Researcher: The target is a plasmid stabilization protein from Verrucomicrobiota, possibly just one domain of it: MKSQPVEYLERIEDDLLQAFDFYDSWLADGAEKFTEKFDDAIRWIEWNPELYPKKYRFYRRVILQRSYYAVYYVIEERVTTVVAVLDMRQEPKRIRQMLEARRKLLRAKRNQKWRR

The starting design is a 74-residue minibinder: EERRSRSTAARLLVAFYRFFRAVDRGEIGFDTDEDDDAAAARLAVLAAGLTGDDDPELVYRVARRVVRRWRRRR

A model of the two together, with the target as the first chain:
Amino acid sequence: MKSQPVEYLERIEDDLLQAFDFYDSWLADGAEKFTEKFDDAIRWIEWNPELYPKKYRFYRRVILQRSYYAVYYVIEERVTTVVAVLDMRQEPKRIRQMLEARRKLLRAKRNQKWRR
Amino acid sequence: EERRSRSTAARLLVAFYRFFRAVDRGEIGFDTDEDDDAAAARLAVLAAGLTGDDDPELVYRVARRVVRRWRRRR
């Protein structure tokens, strides 16, 4: 499997806003710089979804360069879906709980679409 | 396509985020007495010149998210 499109759970927009607060608190233009790192990572994920390793079950993780933040995604049949953007300094159990909650949102989205 | 919408959404997010930082610094004004939906609609109209041909529904949805977050954290 090669390149495939990237979709996002809308919920990750809250993750991005939270990351903006973090980056802006210690770096000039921090929110903009974070967005550049995020966009670059997305381009790599789109080009090759298998580029980054699985870190928990089927969730793959890319650590944003010189950052504590990571992008979590899953590879589906025809799309790659970003499910979370999280600060890795959180407790591992909290991260796993968030990923499972986000998976439930993704499954509901797919079932709603499928049932039509 | 969904990817282009997501890339645009991230850019809208940072633009609106920066806007409210300027509001917080007192550099620009923004009326906070209206409800979240009305405030989001007004912000979306203000952003129309900044975003060009962006999907109006995407702009409004992102604006609403940022307005709600900004109000909760003030």

Where do they meet?

Modeller: The target offers a mostly helical surface, with hydrophobic L16, L17 and F20 among acidic E10, E13, D14, D21, D24 and E32. The binder's first helix presents L13, V14 and Y17, and arginines on its first and third helices pair with the acids. All structures and binding effects here are model predictions, not experimental findings.

Researcher: What does the first step, R65Y, do?

Modeller: Predicted binding is reduced. On the binder's third helix, R65 forms salt bridges with target E13 and D14 and touches L17. The tyrosine variant has no reliable pose, so its contacts cannot explain the result.

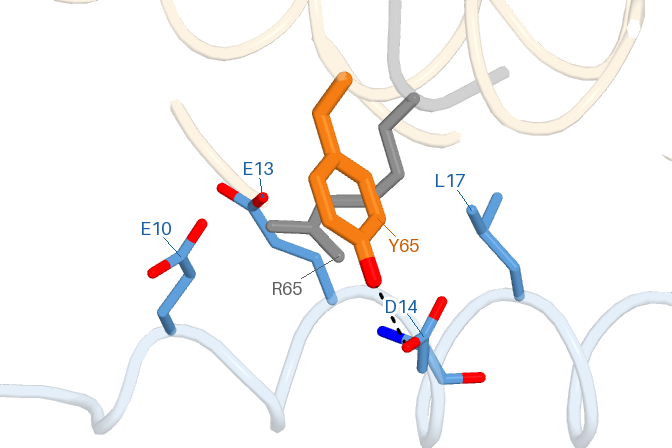
R65Y near target E13, D14 and L17, with the old side chain gray, the new one orange and target residues blue. The close-ups each come from a single predicted structure, whose polar contacts are dashed; the text follows the consensus of the predictions, so the two can differ.

Researcher: And R65A?

Modeller: Predicted affinity holds about level, so the starting design stays the current lead. Alanine only touches target E13, and binder R61 loses its salt bridge to target E10. The R65 salt bridges appear dispensable.

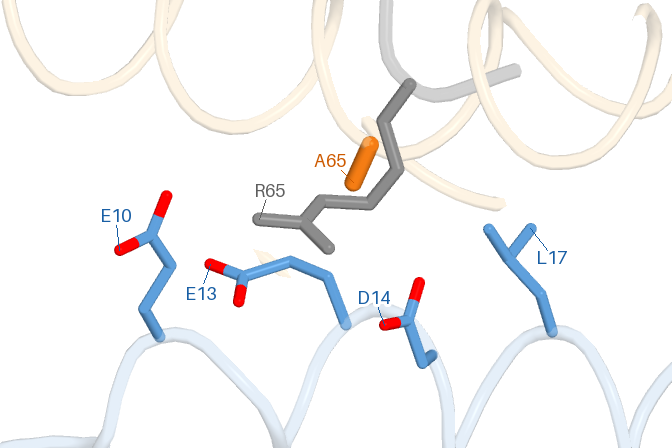
R65A beside target E10, E13, D14 and L17.

Researcher: What about R65Q?

Modeller: It is a poorer predicted binder. Glutamine touches target E13 and hydrogen-bonds to D14 in place of the salt bridges. Since alanine is tolerated, lost charge alone cannot be the reason.

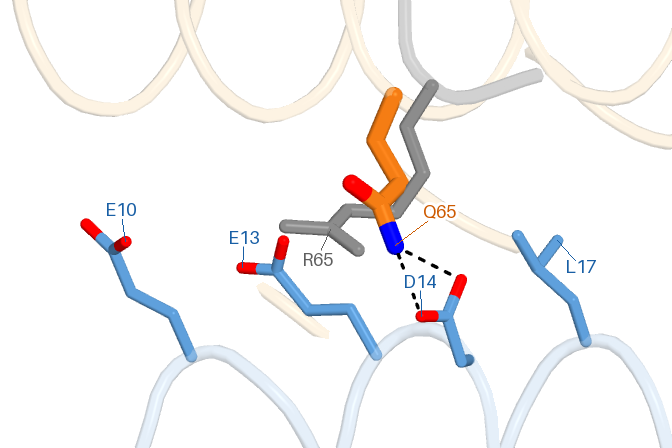
R65Q with target E13, D14 and L17.

Researcher: How does R6N/Y17S/R61A fare?

Modeller: It is far less likely to bind, by the model, and its placement is uncertain. In the current lead, loop residue R6 touches target Y8, R61 pairs with target E10 and E13, and Y17 lies against target L17 and F20 while hydrogen-bonding to D21. Any of these could matter.

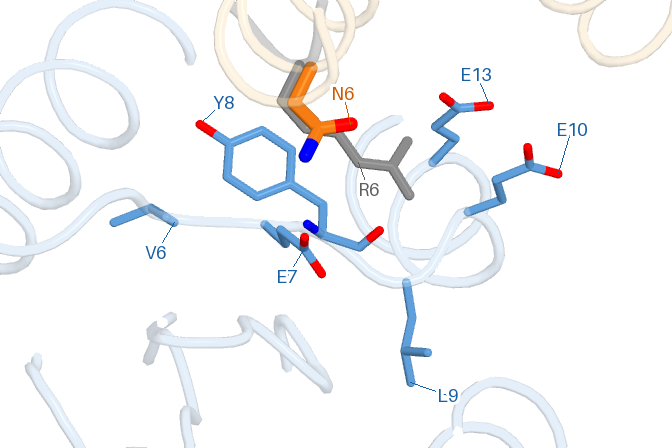
R6N near target Y8, L9 and E10, with the variant laid onto the earlier design's pose.

Researcher: Back at position 65, what does R65M give?

Modeller: Predicted affinity falls. Methionine keeps contact with target E13 and L17 but forms no salt bridges, and binder V66 leaves target L17. Perhaps a large side chain beside these acids has a cost that only a positive charge repays.

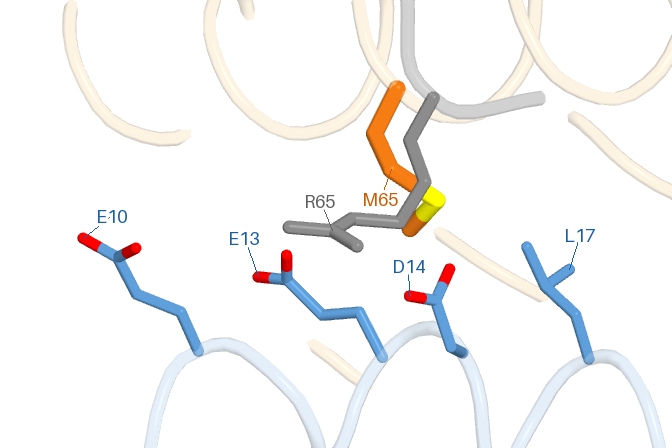
R65M alongside target E13, D14 and L17.

Researcher: What happens with A9L/L13V?

Modeller: The pair is predicted to bind better and becomes the current lead. On the first helix, A9 only grazes target E13, whereas leucine rests against Y8 and E13. Valine keeps the old leucine's contacts with target E13, L16, L17 and F20, and binder T8 gains a hydrogen bond to target D39. The helix may sit more snugly, though neither mutation is isolated.

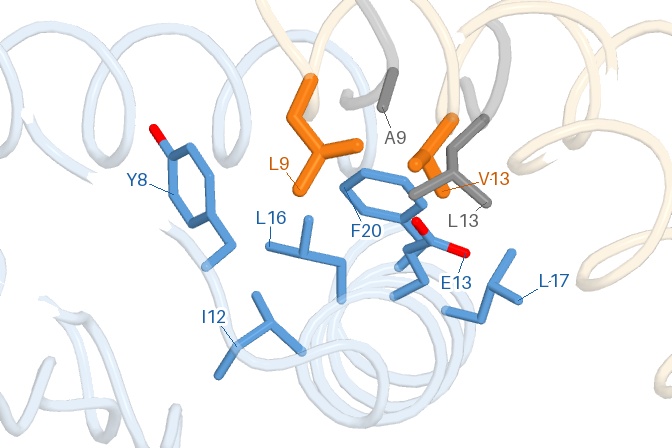
A9L/L13V among target Y8, E13, L16, L17 and F20.

Researcher: From there, A10H/R65K/R69H?

Modeller: Predicted binding is reduced. Histidine 10 keeps alanine's contact with target F38 and hydrogen-bonds to Y8 and D39, while binder T8 loses D39. Lysine 65 still pairs with target E13 and D14, and histidine 69 turns a salt bridge with target D21 into a hydrogen bond. The cost cannot be pinned on one mutation.

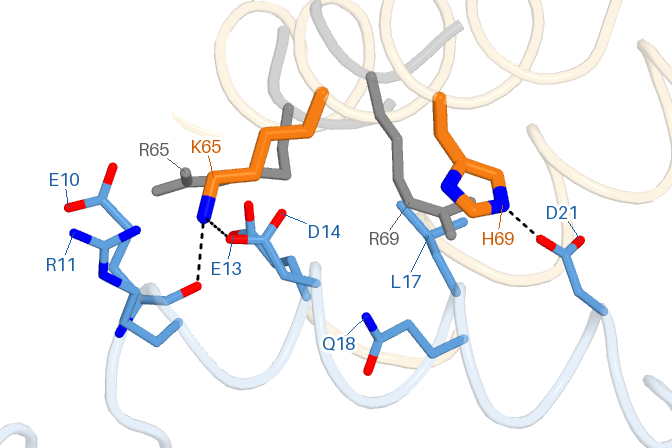
R65K and R69H facing target E13, D14, L17 and D21.

Researcher: What does V14L do?

Modeller: Predicted affinity rises, making this the current lead. Valine on the first helix touches target F20, A31 and E32. Leucine keeps these and reaches T35, so it probably fills this partly hydrophobic patch more completely.

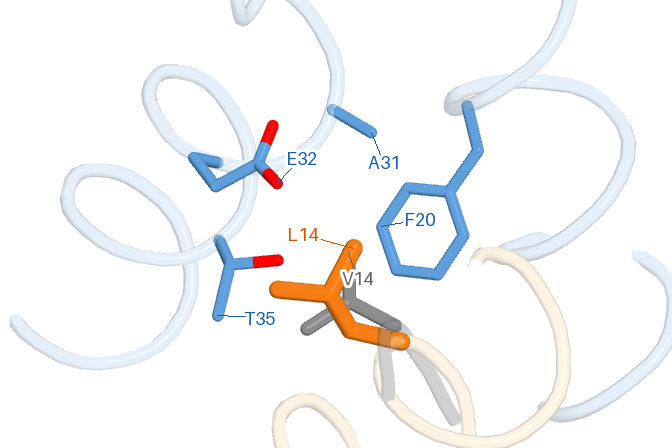
V14L amid target F20, A31, E32 and T35.

Researcher: And L9T?

Modeller: That is predicted to bind worse. Binder L9 now spans target Y8, E13 and L16, but threonine reaches only Y8. A shorter, more polar side chain likely covers too little.

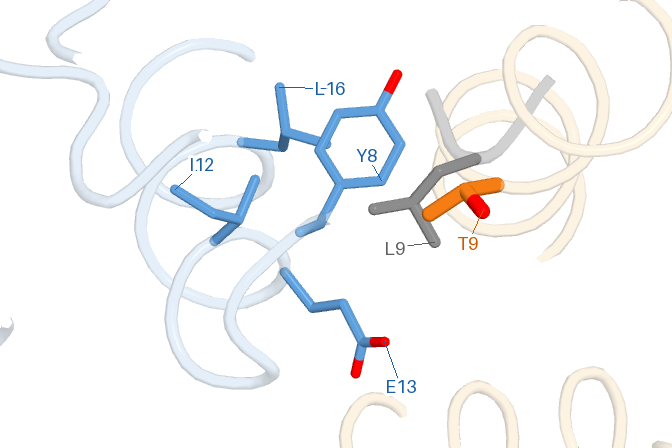
L9T near target Y8, E13 and L16.

Researcher: How about L14S?

Modeller: It is less likely to bind, by the model. Serine retains target F20 but gives up A31, E32 and T35, and binder R18 loses its salt bridge to target D24. Nonpolar bulk seems to matter here.

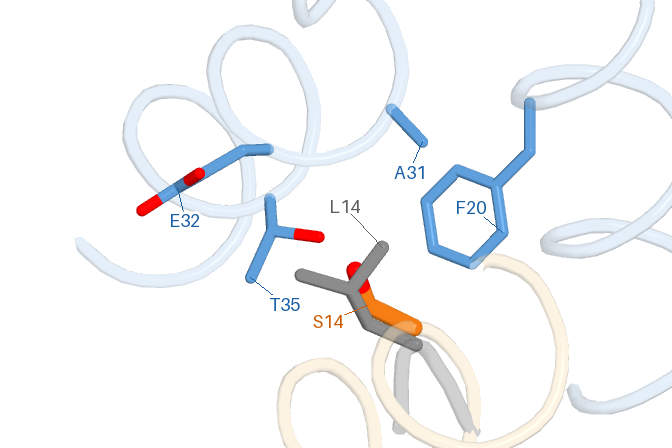
L14S with target F20, A31, E32 and T35.

Researcher: What comes of A10N?

Modeller: Predicted affinity falls sharply. Asparagine keeps alanine's contact with target F38 and adds a hydrogen bond to D39, but the pose shifts. Binder T8 loses target D39, and binder L9 loses target L16. There may be too little room for the larger side chain.

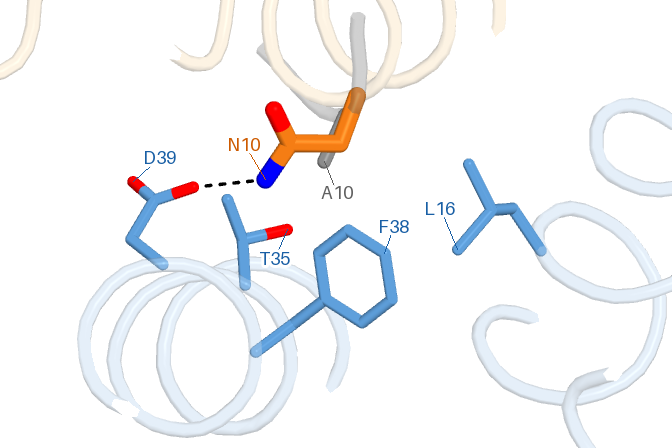
A10N beside target L16, T35, F38 and D39.

Researcher: What about R3P/R11E/R69Y?

Modeller: Predicted binding is essentially unchanged, and the current lead stays. Loop position 3 has no lasting contact before or after. Glutamate 11 replaces a salt bridge to target D39 with a like charge. Tyrosine 69 keeps touching target L17 and trades a salt bridge with D21 for packing and a hydrogen bond. These effects may be small or may cancel.

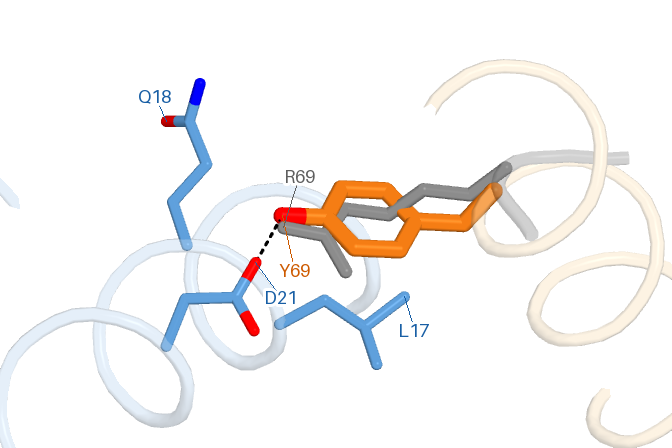
R69Y next to target L17, Q18 and D21.

Researcher: And V13T/L14E?

Modeller: This is a much poorer predicted binder. Threonine keeps valine's contacts but brings a hydroxyl to target L16, L17 and F20. Glutamate loses target T35 and sits near the like-charged E32. Burying polar groups and charge repulsion could both contribute.

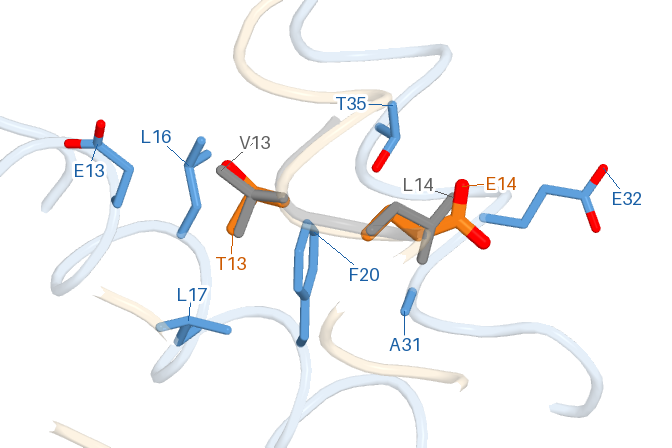
V13T/L14E against target L16, L17, F20, E32 and T35.

Researcher: What does R18K/R61D give?

Modeller: Predicted binding is greatly reduced. Binder R18 bridges target D24 and E32, whereas lysine holds only E32. Aspartate 61 drops arginine's salt bridge to target E10 and hardly reaches E13. Weaker charge pairing is plausible, but the mutations are not separated.

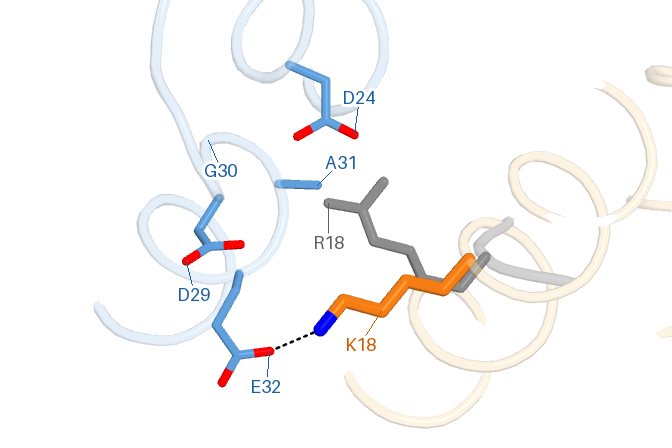
R18K near target D24 and E32.

Researcher: How does Y17K/R61Q do?

Modeller: It is predicted to bind much worse. Lysine still touches target L17 and F20 and forms a salt bridge with D21, but loses tyrosine's contact with A31 and its hydrogen bond to the F20 backbone. Glutamine 61 lets go of target E10. The new salt bridge apparently cannot offset these losses.

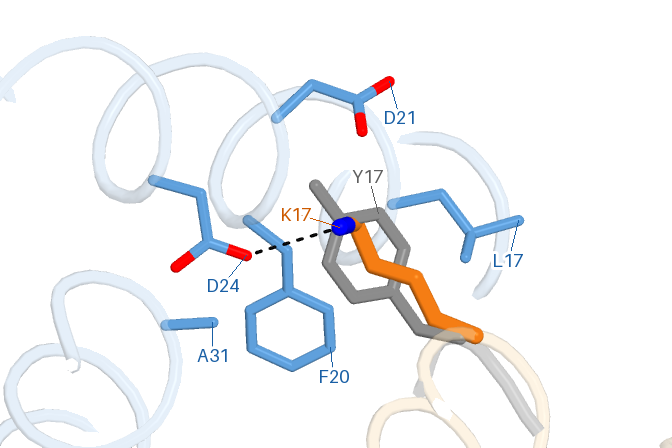
Y17K among target L17, F20, D21 and A31.

Researcher: What of A10S/R21V/E57V?

Modeller: Predicted affinity barely moves, so none is kept. Serine retains target F38 and hydrogen-bonds to D39, which binder T8 releases. Valine 21 gives up a salt bridge to target D24, and position 57 makes no persistent contact either way. Serine and asparagine both cost T8 its bond, so size may better explain their difference.

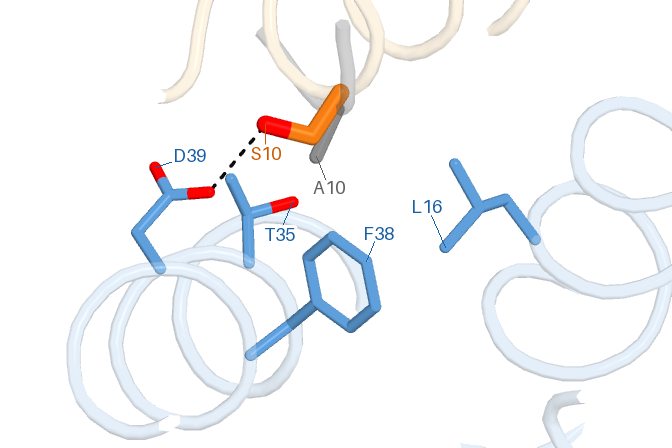
A10S with target T35, F38 and D39.

Researcher: And T8E/V62N?

Modeller: Predicted affinity drops steeply. In the loop, glutamate loses threonine's hydrogen bond and packing with target D39, an acid it may be repelled by. Asparagine 62 touches target E13 as valine does, so any cost of its polarity is not visible in the contacts.

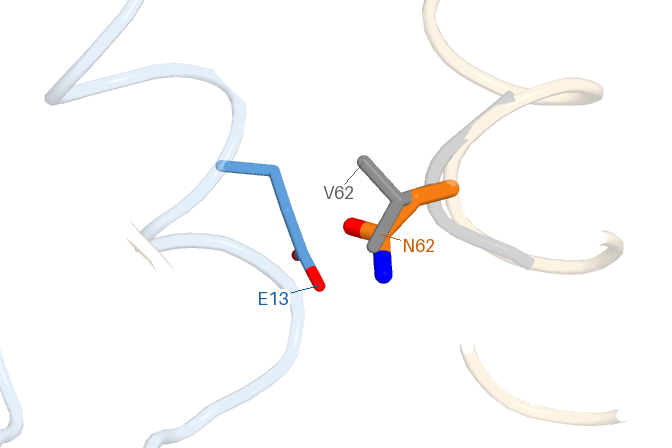
V62N beside target E13.

Researcher: What happens with L14D/E57R?

Modeller: By the model, it is much less likely to bind. Of leucine's partners, aspartate keeps only target F20, and binder R18 again loses target D24. Position 57 stays clear of the target. A short acid in a nonpolar spot is the likelier cause, consistent with L14S.

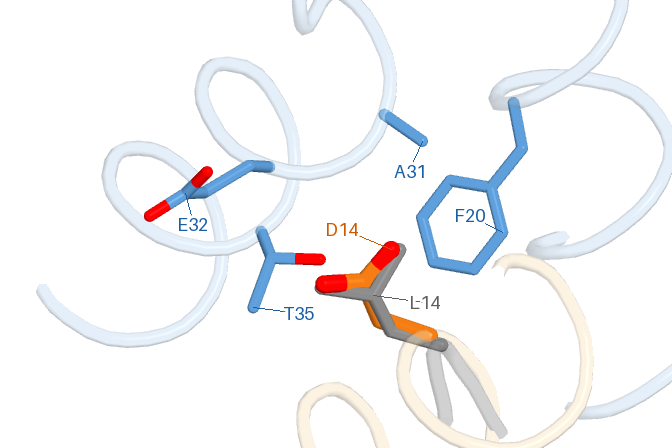
L14D near target F20, A31, E32 and T35.

Researcher: What about R11E/R65A/R69Y?

Modeller: Predicted binding is improved, and this becomes the current lead. Glutamate 11 again puts a like charge by target D39. Alanine 65 gives up salt bridges to target E10, E13 and D14, but also removes a positive charge near the target's R11. Tyrosine 69 swaps its predecessor's salt bridge for a hydrogen bond to target D21 and lies along L17, Q18 and D21. Binder L9 gains target I12, and binder R61 hydrogen-bonds to the backbone of target Y8 and L9. Each mutation appears earlier in a variant with little predicted change, so the benefit may depend on the combination.

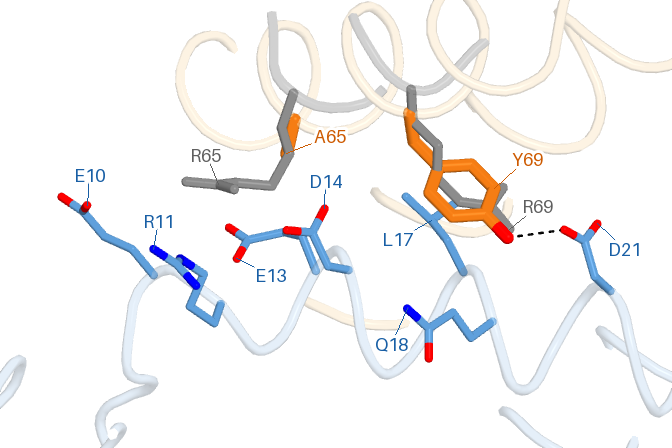
R65A and R69Y facing target R11, E13, D14, L17, Q18 and D21.

Researcher: Which design is best overall?

Modeller: That one, carrying A9L/R11E/L13V/V14L/R65A/R69Y. It has a confidently modelled interface and is predicted to bind far better than the start. Its sequence is: EERRSRSTLAELVLAFYRFFRAVDRGEIGFDTDEDDDAAAARLAVLAAGLTGDDDPELVYRVARAVVRYWRRRR

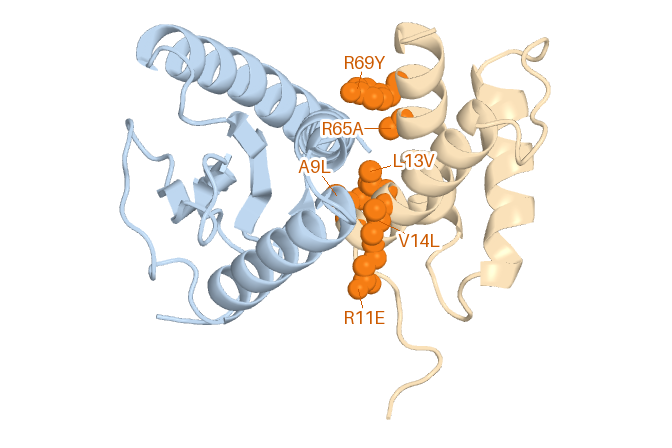
The final complex, with the target pale blue, the binder pale orange and side chains that differ from the start as orange spheres.

Researcher: So what does this target want from a binder?

Modeller: The predictions favor a nonpolar face on the first helix: leucine at 9 by target Y8 and I12, valine at 13 over target L16, L17 and F20, and leucine at 14 between target F20 and T35. Position 10, against target F38, does best small.

Around that core, they favor keeping binder T8 by target D39, Y17 over target L17 and F20, and R18 and R61 beside target acids, though these only change alongside other mutations. Alanine at 65 with tyrosine at 69 suits the third helix, at least together with E11.

They disfavor short polar residues at 9 and 14, acids at 14, asparagine at 10 and large uncharged residues at 65. Although the site is acidic, more salt bridges do not by themselves make a better predicted binder.